Interviewer: What is the starting design, and how does it sit on its target, a YgjP-like metallopeptidase domain-containing protein from Colwellia?

The target: MLSYQLIRSVKRKTVGLQVKHGKIIIRAPKYVSEDDIANIVKSKSLWLHRKIAEQNAQPASQNNHYQKDSQLLINGELKTLDIHYGLFPEITLHQDTIIATLASKLKIKIADDIKTRDKYVKQQLEAWLKQQTYAYIDENLSLYAEKIGVLPKSFKVRLYKSRWGSCNSRSELSFSSLLAMTPKWIIDYVIVHELCHLRHMNHSTKFWQLVALNYPNYDSAKAWLKSHQNQLQWPTI

The starting binder: QLQLVESGGGLVQAGGSMRLSCAASRNIRKFTLGWHRQAPGKQRELVAKILGKVTEYADSVKGRFTISRDNTKNTVYLQMNSLKVEDTAVYYCAALVLRGGEDYWGQGTQVTVSS

A model of the two together, with the target as the first chain:
Amino acid sequence: MLSYQLIRSVKRKTVGLQVKHGKIIIRAPKYVSEDDIANIVKSKSLWLHRKIAEQNAQPASQNNHYQKDSQLLINGELKTLDIHYGLFPEITLHQDTIIATLASKLKIKIADDIKTRDKYVKQQLEAWLKQQTYAYIDENLSLYAEKIGVLPKSFKVRLYKSRWGSCNSRSELSFSSLLAMTPKWIIDYVIVHELCHLRHMNHSTKFWQLVALNYPNYDSAKAWLKSHQNQLQWPTI
Amino acid sequence: QLQLVESGGGLVQAGGSMRLSCAASRNIRKFTLGWHRQAPGKQRELVAKILGKVTEYADSVKGRFTISRDNTKNTVYLQMNSLKVEDTAVYYCAALVLRGGEDYWGQGTQVTVSS
């Protein structure tokens, strides 16, 4: 028997089934009976059990996210974080490891203060991710703009947790520094997506036709981002 | 830093033609380059801009002016045909800085169209 949270709305016309964090959420109109909802859940029980199992098999957000042996994606590849101390702070990337080197003068101060150490590691990673994203966008944005036939005014890179990019009515683009965690072909998709907003501000049929013309595999990029959303988290400390 | 130097301005009769050049001190391939103008007592206005082969023009000059570029010479051009007295202005070359910061501007070249 599956347990679920039921949320009713006067504005809904359909019953929605969602599995979030291994828990079932049902969103329903106020007029749908609890018996009807229970029958829907029963009829979908195999699908619901499979979705719960899929989420339980995915790595959860880590409580130790900025500590030794935690994992994060860099360029779409899983890296294990290691923390060193050295003369100069830096981030160094290896095949399966990313090393955050903290300044050695901090070692005595923070060795037993995990929360403060996590803050320094997080800050160094953020600065590094921002620089990586900036470099890639700076190298590639004009090439895509020329291909699409649009003239962006500017771009900036910021840490955004809720979106990968944006475009405003003044032709100013923004990109999340977290894009450096994704493969380059995902960054390319986001570049094309935001540039197409210079022609179509809404996600209309015309917008997606322009995206498809300039990035034919855009459905694959959307699917990749959805399937990796748990691995792309950037939690607060 | 990017330096921009305009040349080719001067006096021309209405109906005539003139070509402006803007030499850049380094590679311009990644920049959106443009021409702006400022007539006496008026605000500076965009005339044309170019990125690669993509161009945009002010309505007042469409069909008469053509912007082009030569990346091997780091030069952008403005071909001005069917000139009108209203085209009299100081013309400035500009390079747009996409990643933020101040745009780069030339010192300007005077274009005077006599009736």

Designer: It is a 115-residue nanobody, with each chain numbered sequentially. All structures and outcomes here come from computational prediction and may not match real binding. The binder's CDR2 loop rests Lys49, Leu51 and Val54 against target Leu151. In CDR3, Leu98 pairs backbones with target Phe155, while CDR1 meets a helix at target Ser142.

Interviewer: The first swap in the binder is p.Leu33Met, at a CDR1 position with no lasting target contact. Does this candidate bind more tightly than the start?

Designer: Yes, it is predicted to, and Met33 is kept. It makes no lasting contact either, so the contacts don't explain the gain.

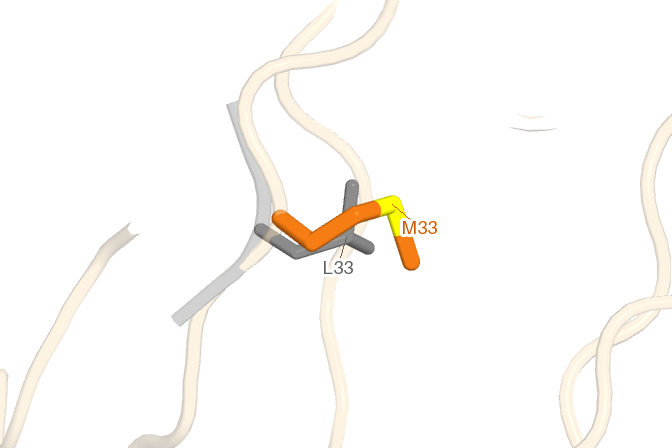
The p.Leu33Met swap, with the old side chain gray and the new one orange; target residues, blue in close-ups, are too distant to appear. In every panel, a dashed line is a polar contact in that particular model; the text follows the consensus of the predictions, so the two can differ.

Interviewer: Binder Arg99 lies against target Tyr134 and Phe155 and forms a salt bridge with Asp138. True or false: with p.Arg99Asn, binding falls short of the best design so far.

Designer: True, predicted binding is weaker, so Arg99 stays. Asparagine keeps the aromatic contacts and hydrogen-bonds to target Asp138. Binder Leu98 picks up target Ser154, while binder Leu96 loses target Lys153. Arginine's reach or charge may suit this spot better.

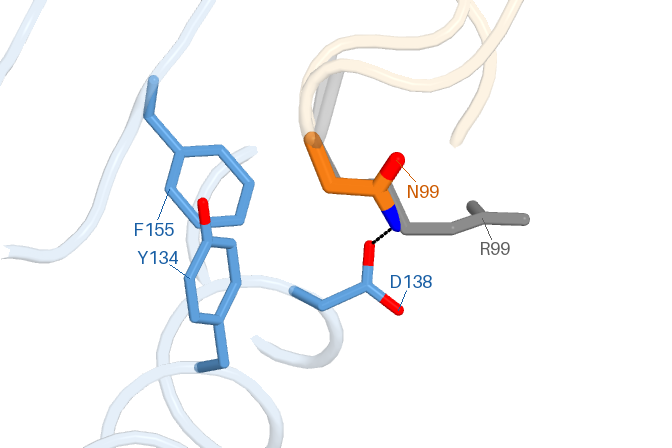
The p.Arg99Asn swap beside target Tyr134, Asp138 and Phe155.

Interviewer: Binder Gly52, in CDR2, grazes target Glu146. Suppose I claim that p.Gly52Lys binds about as well as the best design so far. True or false?

Designer: False; it is predicted to bind far worse, and no reliable pose emerges. Despite the nearby negative charge, the loop may need glycine's small size or backbone freedom.

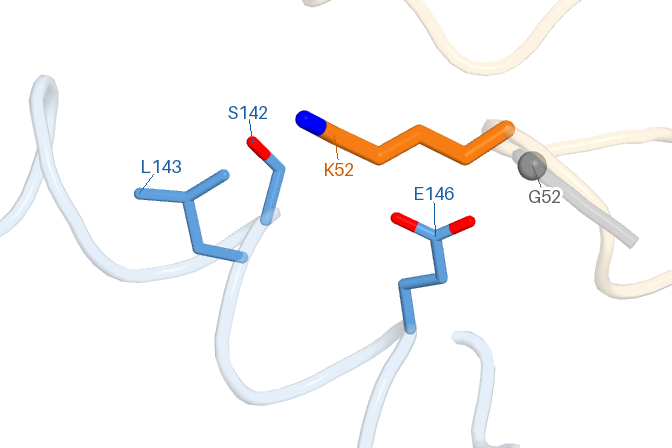
The p.Gly52Lys swap with target Ser142, Leu143 and Glu146.

Interviewer: Besides its backbone hydrogen bond, binder Leu98 nestles against target Pro152, Lys153 and Phe155. Does p.Leu98Ile disrupt the association?

Designer: Yes, severely in the prediction, which cannot place the binder with confidence. Isoleucine branches next to the backbone, which could spoil the fit or the pairing with target Phe155.

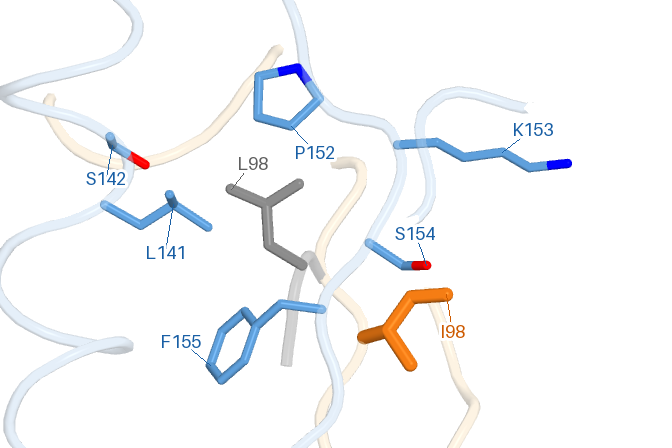
The p.Leu98Ile swap, laid onto the earlier pose, with target Leu141, Pro152, Lys153 and Phe155.

Interviewer: Is p.Leu98Trp, replacing that same leucine against target Pro152, Lys153 and Phe155, deleterious?

Designer: Yes, it is expected to be strongly deleterious, again without a trustworthy pose. Tryptophan is probably too bulky. Together, these candidates suggest that shape matters here beyond hydrophobicity, and Leu98 stays.

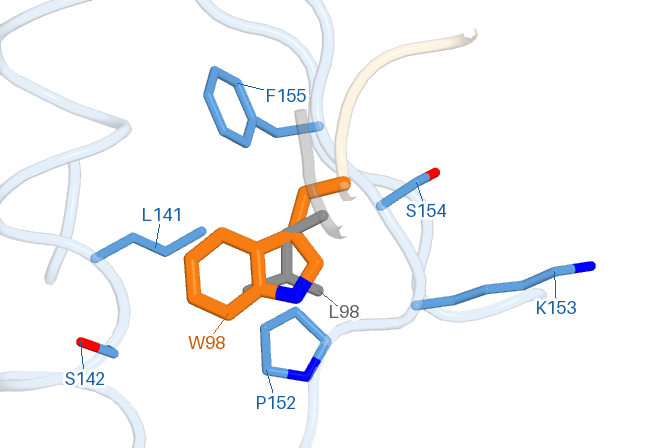
The p.Leu98Trp swap among target Leu141, Pro152, Lys153 and Phe155.

Interviewer: Binder Glu56, in CDR2, only brushes target Leu151. Would p.Glu56Phe disrupt binding?

Designer: Yes, modelled binding drops sharply and the pose becomes uncertain. An aromatic ring beside a leucine is chemically plausible, and the faint original contact doesn't explain so large a loss.

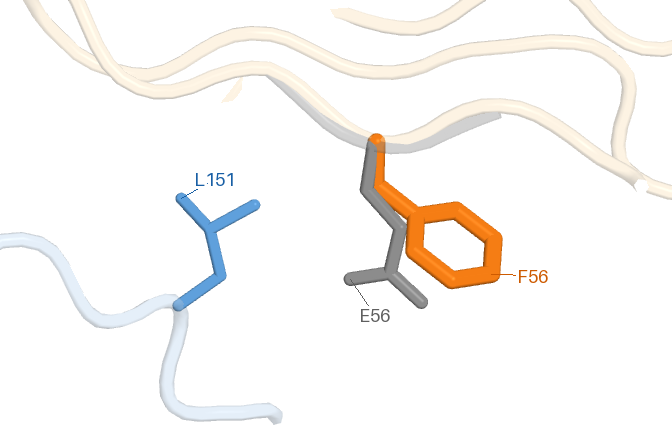
The p.Glu56Phe swap, laid onto the earlier pose, near target Leu151.

Interviewer: Binder Lys30, in CDR1, has a backbone hydrogen bond to target Ser142. Does p.Lys30Ile bind more tightly than the best design so far?

Designer: No, far less tightly by prediction, with no dependable pose. A branched hydrophobic residue may be a poor match for this polar, acidic stretch of helix.

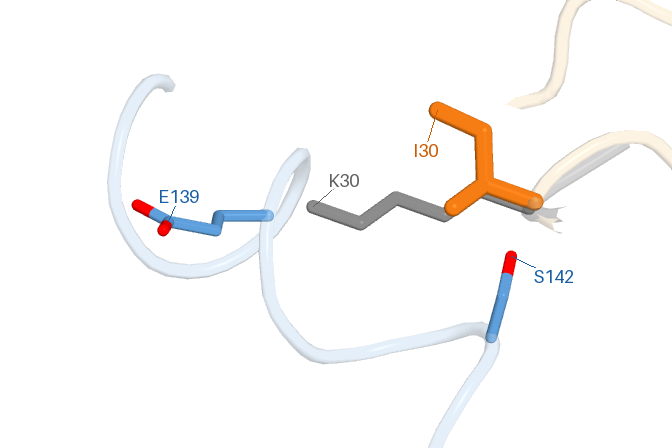
The p.Lys30Ile swap beside target Glu139 and Ser142.

Interviewer: Take that same lysine, bonded to target Ser142. True or false: with p.Lys30Arg, the binder no longer binds as well.

Designer: False; computed binding is about the same. Arginine keeps that bond and adds one to the backbone of target Glu139. A long, positive side chain seems to suit the position, and Lys30 stays.

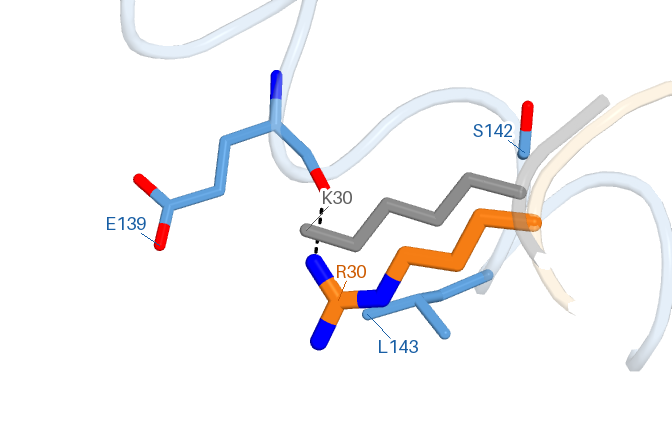
The p.Lys30Arg swap with target Glu139, Ser142 and Leu143.

Interviewer: Binder Lys53, in CDR2, just skims target Glu146. My claim is that p.Lys53Tyr and the best design so far bind about equally. Is that true?

Designer: No, the candidate is predicted to bind much worse, and its placement is unresolved. Losing a positive charge near the glutamate could matter, as could fitting a ring into this loop.

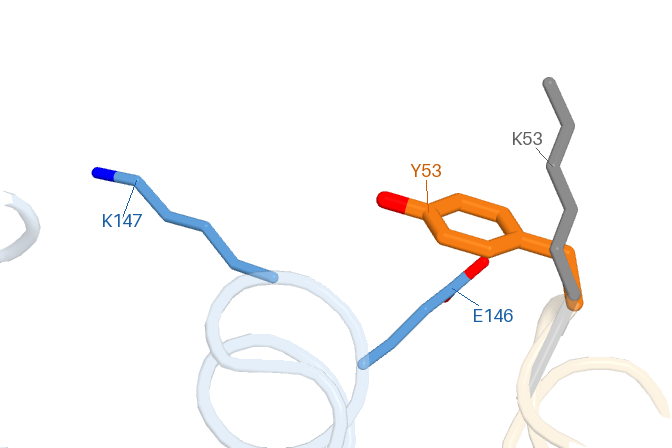
The p.Lys53Tyr swap, laid onto the earlier pose, with target Glu146 and Lys147.

Interviewer: Binder Arg29, in CDR1, forms a salt bridge with target Glu146. Does p.Arg29Asn disrupt the association?

Designer: No, predicted association is essentially unaffected, although asparagine makes no stable contact. Exposed salt bridges often add little because water competes for the charges, which may apply here. The swap is not carried forward.

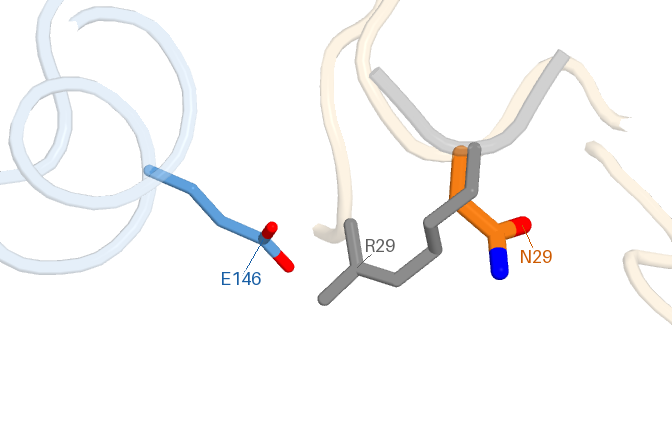
The p.Arg29Asn swap near target Glu146.

Interviewer: Binder Thr32, also in CDR1, hardly reaches target Leu151. Is p.Thr32Ile deleterious?

Designer: No, it is predicted to be advantageous, and it joins Met33 in the best design so far. Isoleucine settles against target Leu151 and Pro152. It keeps threonine's branching but trades the hydroxyl for more hydrocarbon, probably covering this nonpolar patch better.

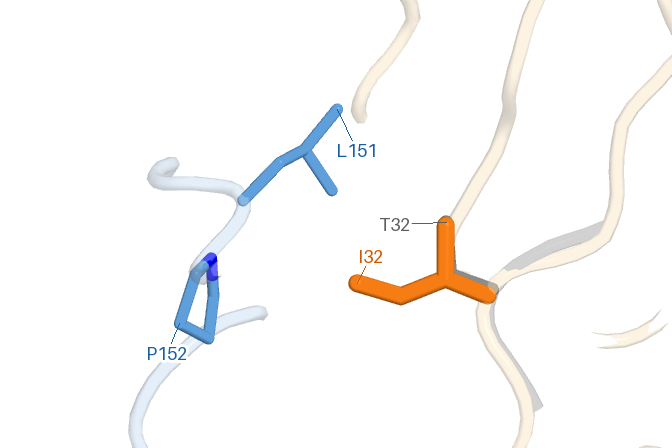
The p.Thr32Ile swap beside target Leu151 and Pro152.

Interviewer: Binder Glu102, in CDR3, has no persistent target contact. Would p.Glu102Lys disrupt binding?

Designer: No, modelled binding looks undisturbed. Lysine finds no partner on the target either, so the charge here seems to matter little. Glu102 stays.

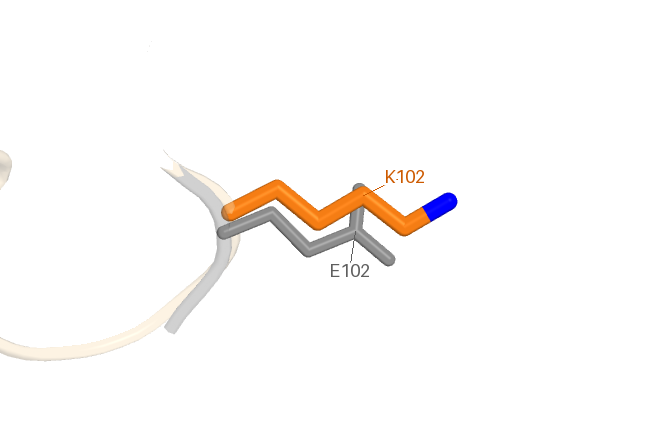
The p.Glu102Lys swap, with no target residue close enough to draw.

Interviewer: Binder Leu96, in CDR3, leans on target Lys153. Does p.Leu96Ile bind more tightly than the best design so far?

Designer: No, it is expected to bind about as tightly, and Leu96 stays. Isoleucine only grazes target Lys153, suggesting that close packing there is dispensable.

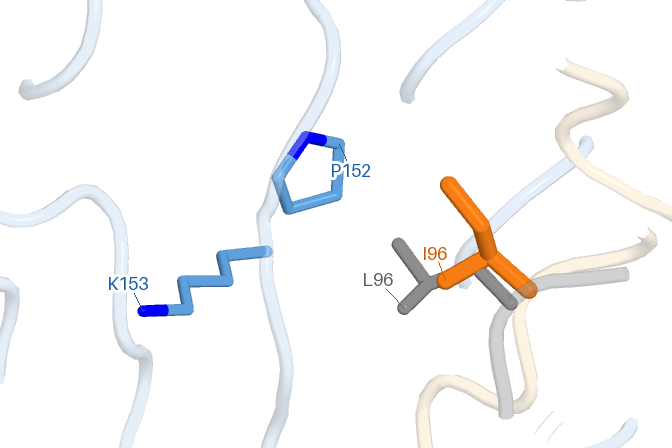
The p.Leu96Ile swap with target Pro152 and Lys153.

Interviewer: Binder Asp103, also in CDR3, lacks any lasting target contact. True or false: with p.Asp103Leu, the binder no longer matches the best design so far.

Designer: False; predicted binding improves, and Leu103 is kept. It makes no lasting contact itself, but binder Lys53 gains a backbone hydrogen bond to target Glu146, and binder Gly100 pairs backbones with target Phe155. Meanwhile, binder Leu98 loses target Lys153, and binder Arg99 loses its salt bridge to target Asp138. The benefit is probably indirect, perhaps through a shift in how CDR3 sits.

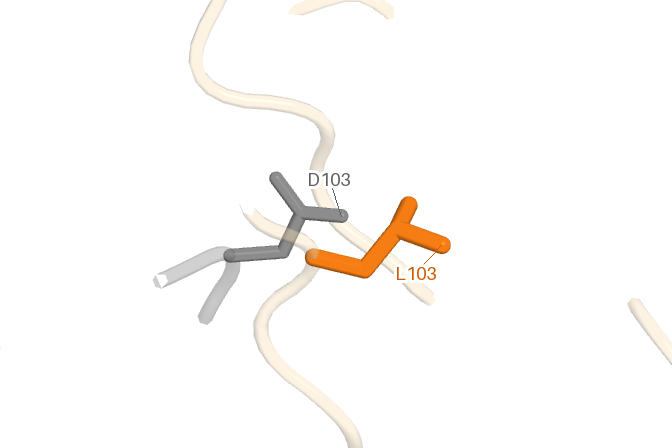
The p.Asp103Leu swap, with no target residue near enough to show.

Interviewer: Binder Gly52 still lightly touches target Glu146. I claim that p.Gly52Gln binds about as well as the best design so far. True or false?

Designer: False; computed binding is far worse. Glutamine rests against target Glu146, but binder Lys53 loses its backbone hydrogen bond to that residue. As with lysine at position 52, a side chain may distort the loop, so glycine stays.

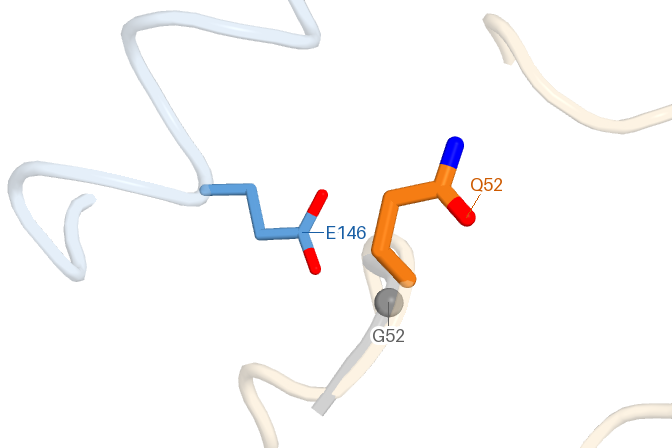
The p.Gly52Gln swap beside target Glu146.

Interviewer: Which design comes out best overall?

Designer: The one carrying p.Thr32Ile, p.Leu33Met and p.Asp103Leu. It is predicted to bind far better than the start, with a confidently modelled interface.

Its sequence: QLQLVESGGGLVQAGGSMRLSCAASRNIRKFIMGWHRQAPGKQRELVAKILGKVTEYADSVKGRFTISRDNTKNTVYLQMNSLKVEDTAVYYCAALVLRGGELYWGQGTQVTVSS

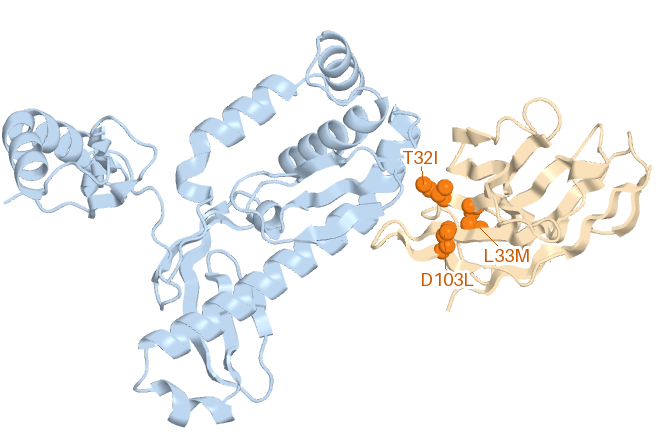
The final complex, with the target pale blue, the binder pale orange and the side chains that differ from the start as orange spheres.

Interviewer: So what does this target want from a binder?

Designer: The predictions favor nonpolar cover around target Leu151 and Pro152, supplied by binder Ile32, Leu51, Val54 and Leu98. They also favor backbone pairing with target Phe155 through binder Leu98 and Gly100, with Arg99 lying against target Tyr134 and Phe155.

Along the helix, they favor a long, positive residue at binder position 30, whose lysine ends up in a salt bridge with target Glu139, and binder Gly52 and Lys53 beside target Glu146. Binder Met33 and Leu103 appear to help indirectly, while positions 29, 96 and 102 tolerate the swaps tried.

The binder changes to avoid, by these predictions, are isoleucine at 30, lysine or glutamine at 52, tyrosine at 53, phenylalanine at 56, asparagine at 99, and a differently branched or bulkier replacement for Leu98.